# Swaps in a nanobody against a DUF2528 family protein

Target, a DUF2528 family protein from Gammaproteobacteria: MEIITEQDAFFLVALSASEESSLIELRWEFEKWDHNSIEVTTIIESLIKDGTILLSEREGESFNDYSVNDSLAIAVTWSKSESWNTILFLTEAGDQRWKSEDWGITTMRAKHLMFSNKGSVTHVQ

Starting nanobody, numbered sequentially along the chain: QVQLVESGGGLVQAGGSLRLSCAASGSISSLGGAGWYRQAPGKQRELVAAIGFRGRIPYADSVKGRFTLSRDNAKNTVYLQMNSLKPEDTAVYYCNVRYSGGYWGQGTQVTVSS

Predicted complex (target, then binder):
Amino acid sequence: MEIITEQDAFFLVALSASEESSLIELRWEFEKWDHNSIEVTTIIESLIKDGTILLSEREGESFNDYSVNDSLAIAVTWSKSESWNTILFLTEAGDQRWKSEDWGITTMRAKHLMFSNKGSVTHVQ
Amino acid sequence: QVQLVESGGGLVQAGGSLRLSCAASGSISSLGGAGWYRQAPGKQRELVAAIGFRGRIPYADSVKGRFTLSRDNAKNTVYLQMNSLKPEDTAVYYCNVRYSGGYWGQGTQVTVSS
Repeated sequence: MEIITEQDAFFLVALSASEESSLIELRWEFEKWDHNSIEVTTIIESLIKDGTILLSEREGESFNDYSVNDSLAIAVTWSKSESWNTILFLTEAGDQRWKSEDWGITTMRAKHLMFSNKGSVTHVQ
Repeated sequence: QVQLVESGGGLVQAGGSLRLSCAASGSISSLGGAGWYRQAPGKQRELVAAIGFRGRIPYADSVKGRFTLSRDNAKNTVYLQMNSLKPEDTAVYYCNVRYSGGYWGQGTQVTVSS
């Protein structure tokens, strides 16, 4: 299992938010990588506190966006989450950051993280 | 259990258009996230366009302005309208659906001749 860095983890959380991933999908994303040396919870909290991401609750086809404080409280559960309804999303500032900011990794590294192991799904048929 | 039916691929000349469809059925009440990825021989599978759970639609830079993703929740179907096709768009296109699991289609070949 490939070892990832702190910068890789920042990118992976932002990527998950850009895809509007559920918390269970975020957990699955990090299960693909060796992140034992990384405090992923702290990275998620940093991205919430700096306004890059928030959490939202899906109710049917509608969404209830959580405040910064509620997002922080819920985010600590990410690593054991089974939720398909609690999702990460990019704020307006986060979307601009995603489009224009270097995450401290090369473009080649970002493509590797983004597309390696893509297709780790429950079933295809 | 969710089943995906992909359609709309084929052979087309450069500058032409195709419309891909992916219909989801089974234990699914609505699409959560859905979209299209493609894989050319010897390359990694890459995002083409996808709609997230909250409705954000990222496109690959190489397809912006040419491809349009749309979703029909009443039919649990996601569409990819591909216009101004180029030979570099040649690939197997895979539907991805996310609801209470992650599901992939079998893939449909798109071949763009010059």

No binder here was made or tested, and all structures and binding effects are computed predictions.

## Trial 1: G to D at position 55, Y to H at 99, G to V at 102, Y to D at 103

These swaps probably impair binding severely. The variant has no reliable pose, so the starting design remains the parent. The three CDR3 positions only graze the target, but G55 in CDR2 makes a backbone hydrogen bond to target E20, where an added acid may be repelled.

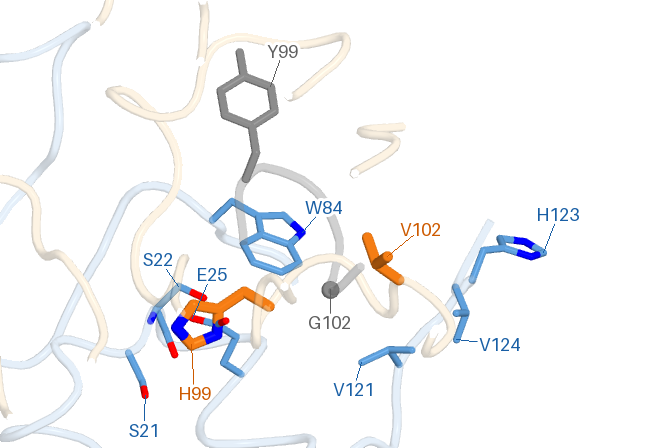
Y to H at 99 and G to V at 102, overlaid on the parent's pose near target W84 and H123, with old side chains gray, new ones orange and target residues blue. In every panel, a dashed line is a polar contact in that particular model; a bond that most other predictions lack is treated as absent in the text.

## Trial 2: F to S at position 53, G to D at 102

Predicted affinity following these swaps turns out much higher, making this the parent. F53 in CDR2 lies against target E25, R58, F63, W84 and I87. Of these, serine keeps only F63, but it adds a hydrogen bond to the target's E20 backbone. D102 has no steady contact. A small polar residue may seat CDR2 better, though neither swap is isolated.

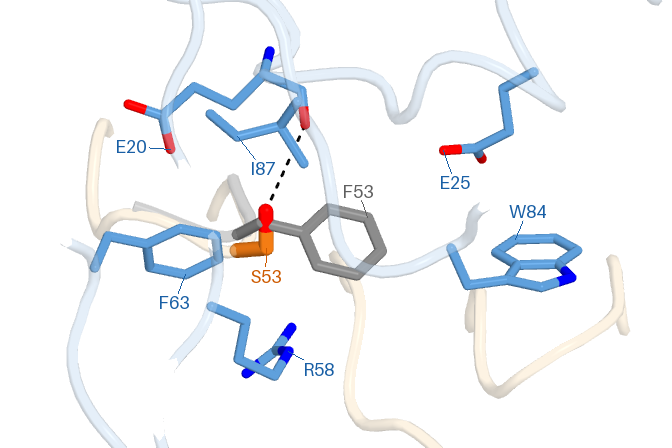
F to S at 53, beside target E20, F63 and W84.

## Trial 3: S to I at position 53, R to K at 54, G to Q at 101

By the model's reckoning, this variant binds far more weakly than the parent, which stays. No pose is dependable. The parent's R54 lies along target E20, F63, I87 and F89 and forms a salt bridge with D65. Lysine keeps the charge but may lack the reach, and isoleucine lacks serine's hydroxyl.

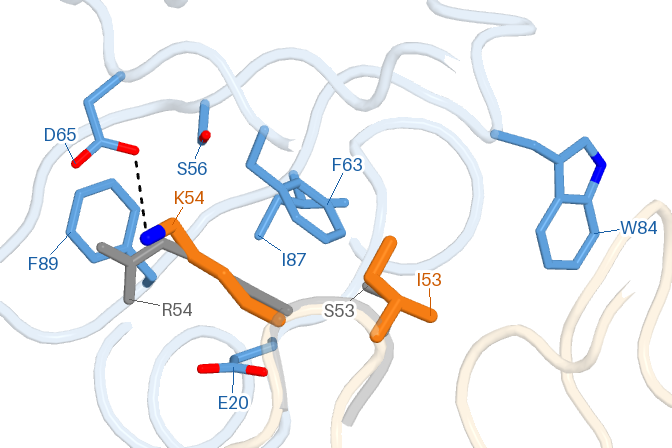
R to K at 54 and S to I at 53, near target E20, F63 and D65.

## Trial 4: S to D at position 53, S to L at 100, G to Y at 101

Following these swaps, the target is expected to be bound far worse, so they are dropped. The pose is uncertain. Aspartate may be unwelcome beside target E20, or the bulkier CDR3 may crowd target W84, which the parent only brushes.

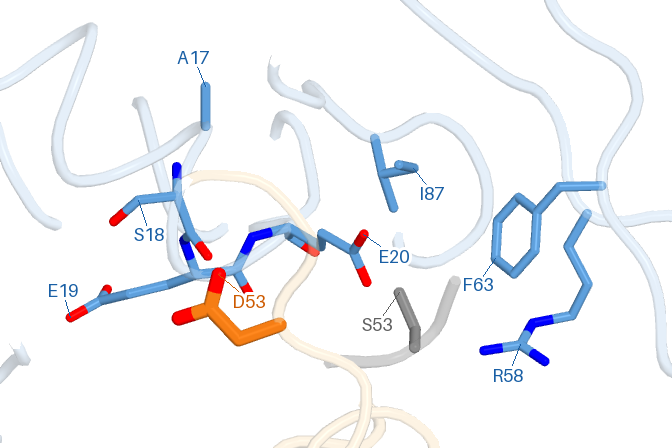
S to D at 53, overlaid on the parent's pose near target E19 and E20.

## Trial 5: L to T at position 31, R to S at 54, Y to I at 59

According to the structural model, these swaps sharply decrease binding and leave no trustworthy pose. The parent stands. Serine at 54 can neither reach target D65 nor cover the neighboring hydrophobic patch, a plausible cause. Disturbing L31, whose backbone bonds to target R58, may contribute.

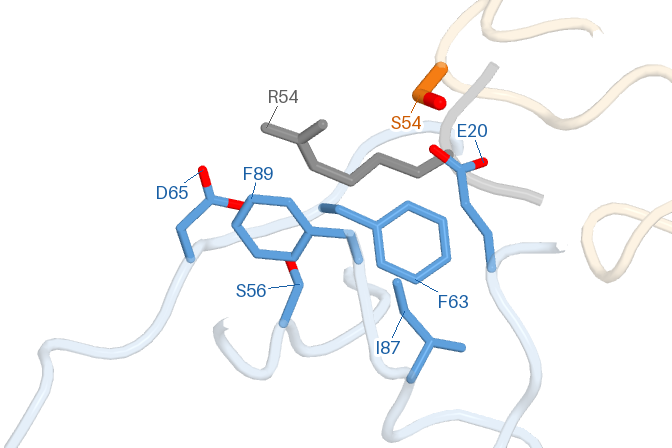
R to S at 54, overlaid on the parent's pose near target F63, D65 and F89.

## Trial 6: S to R at position 53, S to G at 100

This pair probably impairs binding and is not kept. The pose shifts, R53 forms a salt bridge with target E25, and G100's backbone bonds to the same glutamate. Binder R98 moves its bridge from E25 to target E19. Those gains apparently fail to offset losing serine's bond to the target's E20 backbone and its contact with F63.

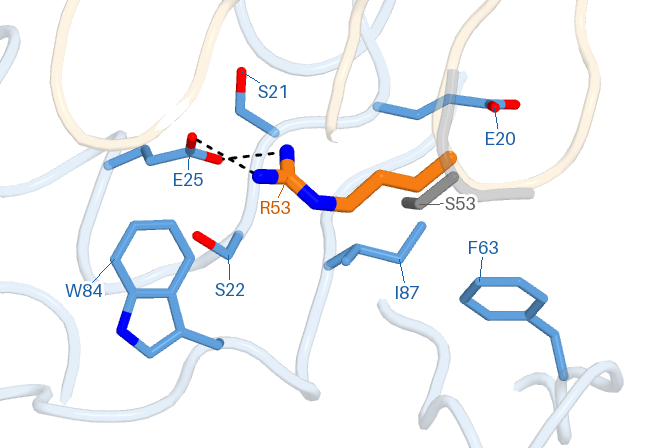
S to R at 53, near target E20 and E25.

## Trial 7: S to Y at position 30, L to F at 31, P to F at 58, S to R at 100

Computed affinity turns out higher, and all four swaps carry forward. Y30 rests against target R58 and R100 against target W84, where the serines hardly reached. Both pair a ring with an arginine, often a favorable match. F31 loses a backbone bond to target R58, and binder F58 makes no steady contact. Elsewhere, L47 gains target F115 while S53 loses target F63.

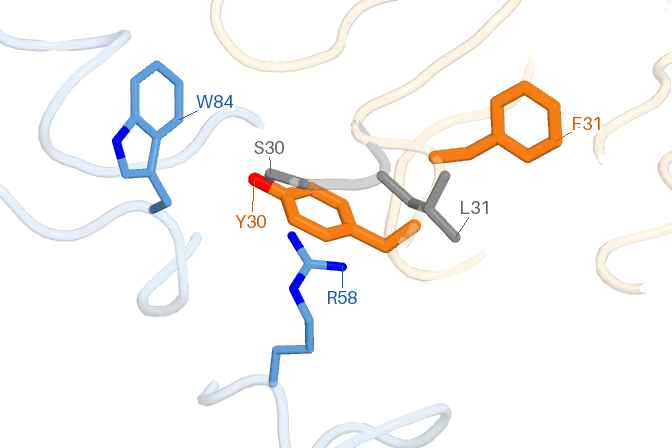
S to Y at 30 and L to F at 31 near target R58 and W84, with the old binder overlaid on the new pose.

## Trial 8: Y to F at position 30, F to G at 31, R to Q at 54, R to W at 56

The model rates this variant a far weaker binder, and it is discarded. The parent's R56 forms a salt bridge with target D95, bonds to S18 and E20, and lies against L90. With both CDR2 arginines gone, the pose changes: Q54 meets target W98 and E101, and W56 meets E101, T107 and A110. The arginines seem to anchor the loop.

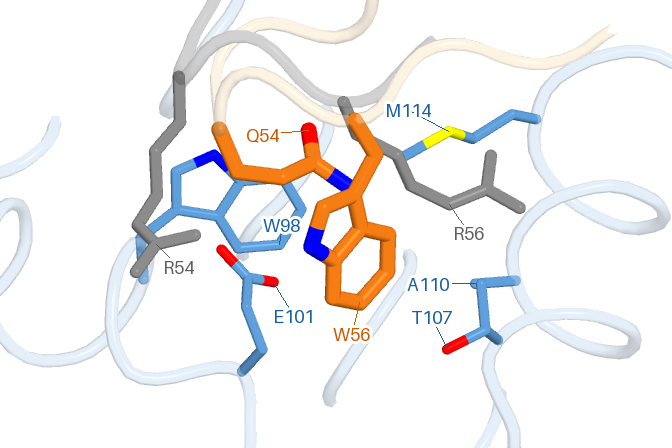
R to W at 56 and R to Q at 54 near target W98 and E101, with the old binder overlaid on the new pose.

## Trial 9: F to L at position 31, S to F at 53

With these reversions, the target is predicted to be bound far worse, so the parent stays. F53 touches target R58, F63 and I87, but the hydrogen bonds from 53 to target E20 vanish. The pose shifts, and framework Y37 and L47 leave target F115. Hydrophobic bulk appears a poor substitute for those bonds.

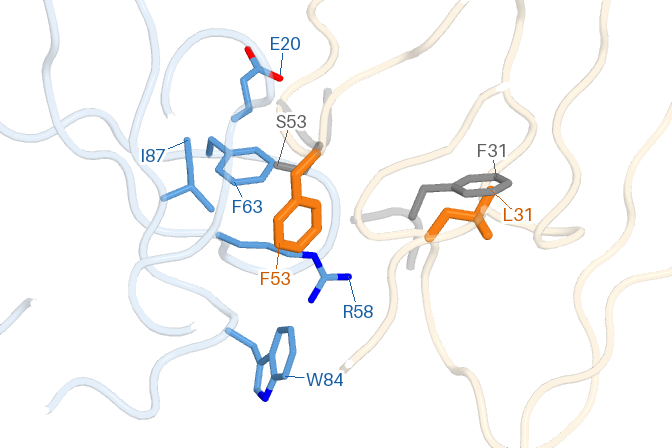
S to F at 53 and F to L at 31, near target E20, R58 and F63.

## Trial 10: S to G at position 53, R to M at 54, R to K at 56, N to T at 96

In the model, these swaps greatly decrease binding and are set aside. The pose shifts, with G53 bonding to the target's E19 and E20 backbone. M54 covers the hydrophobic patch but cannot pair with target D65. K56 keeps target D95 but loses S18 and L90, and T96 drops a hydrogen bond to target K118. Each replacement seems to do only part of arginine's job.

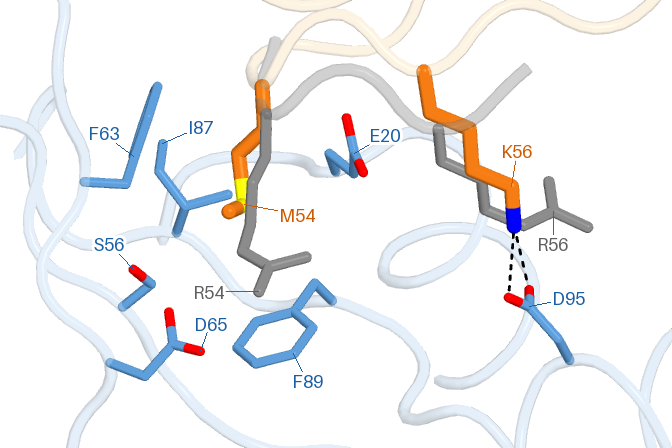
R to M at 54 and R to K at 56, near target F63, D65 and D95.

## Trial 11: G to Y at position 33, A to T at 34, G to D at 101

These swaps probably improve binding, and the variant becomes the parent. Y33 in CDR1 settles against target E19, where glycine had no steady contact. Binder R98 trades a bond to that residue's backbone for a salt bridge. T34 and D101 make no steady contact, and the framework loses target F115. Better coverage of E19 is a plausible explanation.

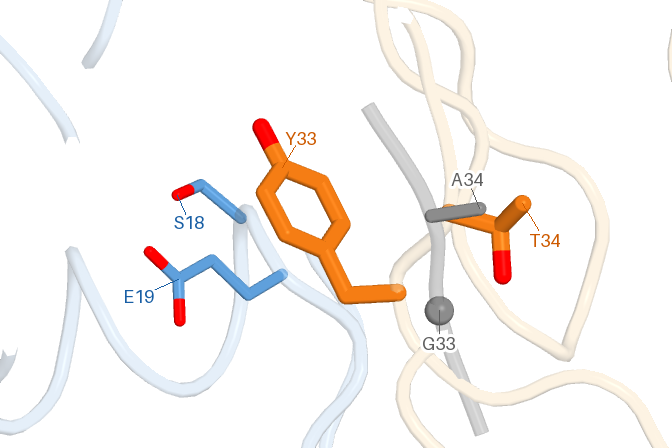
G to Y at 33 and A to T at 34, near target S18 and E19.

## Trial 12: R to W at position 54, R to M at 100

Predicted affinity comes out much lower, with no credible pose, and the parent is retained. Tryptophan is hydrophobic but offers no charge to target D65. Methionine also removes the cation beside target W84, so either swap could be responsible.

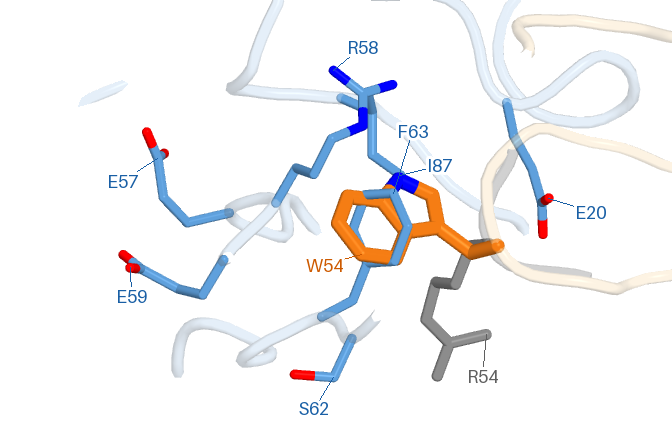
R to W at 54, overlaid on the parent's pose near target E20, F63 and I87.

## Trial 13: Y to F at position 30, Y to R at 33, F to N at 58, D to G at 102

By the model's estimate, this variant is far weaker than the parent and goes no further. In a shifted pose, F30 only grazes target R58, and G102 loses the salt bridge that D102 now makes with target K118. R33 still touches target E19, and N58 bonds to the target's S18 backbone, but these evidently do not compensate.

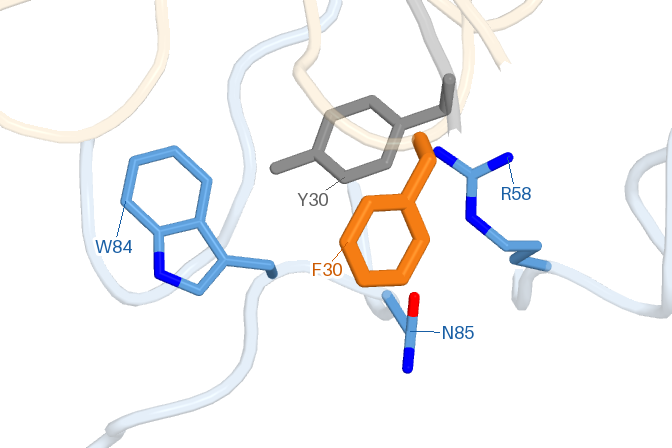
Y to F at 30, near target R58 and W84.

## Trial 14: Y to S at position 30, F to Y at 58, R to G at 100

After these swaps, the target is expected to be bound worse, leaving the parent unchanged. The pose shifts, S30 scarcely reaches target R58, and G100 exchanges contact with target W84 for a backbone bond to E25. Binder Y58 has no steady contact. This supports the value of the ring and arginine pairings without separating them.

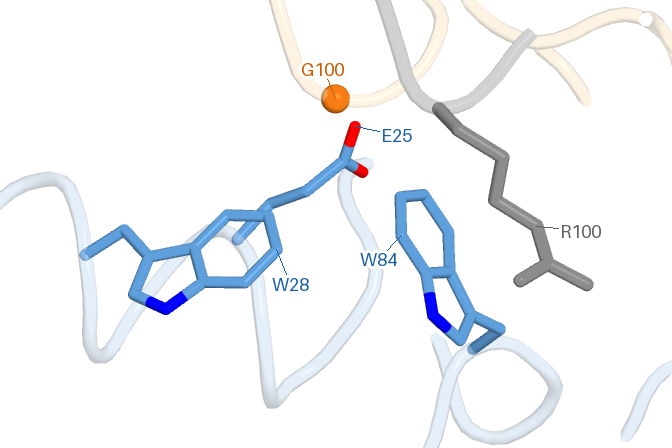
R to G at 100, near target E25 and W84.

## Trial 15: S to F at position 53, R to K at 56, R to V at 100

The structural model has these swaps strongly decreasing binding, and they are dropped. No pose is reliable enough to read. They replace side chains that hold target E20, D95 and W84, so the losses may compound.

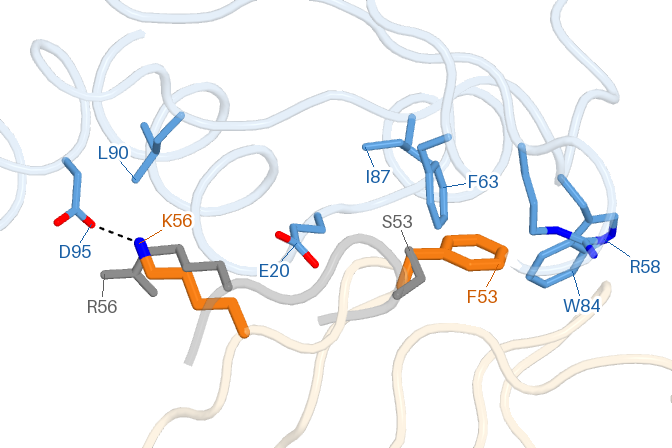
S to F at 53 and R to K at 56, near target E20, L90 and D95.

## Trial 16: S to T at position 53, G to A at 55

This pair probably impairs binding severely, and the parent stays. T53 keeps target F63 and the bond to the E20 backbone, but both positions lose their own backbone bonds to E20. The pose shifts, and binder R56 leaves target L90. Two added methyl groups seem too much for this loop.

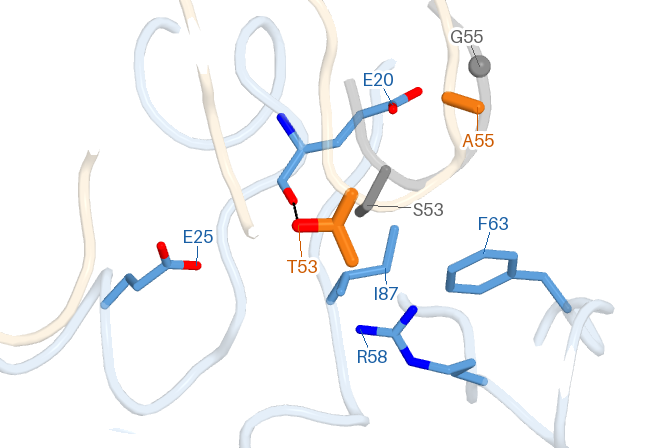
S to T at 53 and G to A at 55, near target E20 and F63.

## What the target wants

The best design, from trial 11, combines the swaps of trials 2, 7 and 11 and is predicted to bind far better than the start: QVQLVESGGGLVQAGGSLRLSCAASGSISYFGYTGWYRQAPGKQRELVAAIGSRGRIFYADSVKGRFTLSRDNAKNTVYLQMNSLKPEDTAVYYCNVRYRDDYWGQGTQVTVSS

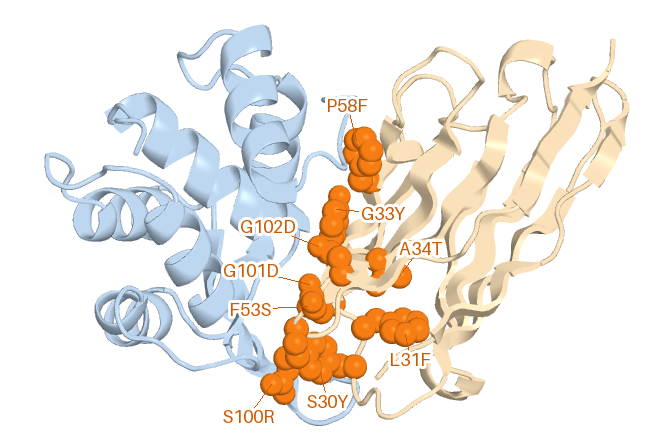
The final complex, with the target pale blue, the binder pale orange and changed side chains as orange spheres.

The predictions favor a CDR2 that hydrogen-bonds to target E20 from positions 53 through 56. That means small, polar serine at 53 and glycine at 55. Arginine at 54 spans the target's F63, I87 and F89 patch and pairs with D65, while arginine at 56 engages target S18, L90 and D95.

Around this core, they favor Y30 against target R58, Y33 and R98 at target E19, R100 against target W84, and an acid at 102 for target K118.

They disfavor bulk at 53 or 55, replacing either CDR2 arginine even with lysine, and trimming the side chains at 30 and 100. Because every trial combines swaps, these preferences for individual positions remain inferences.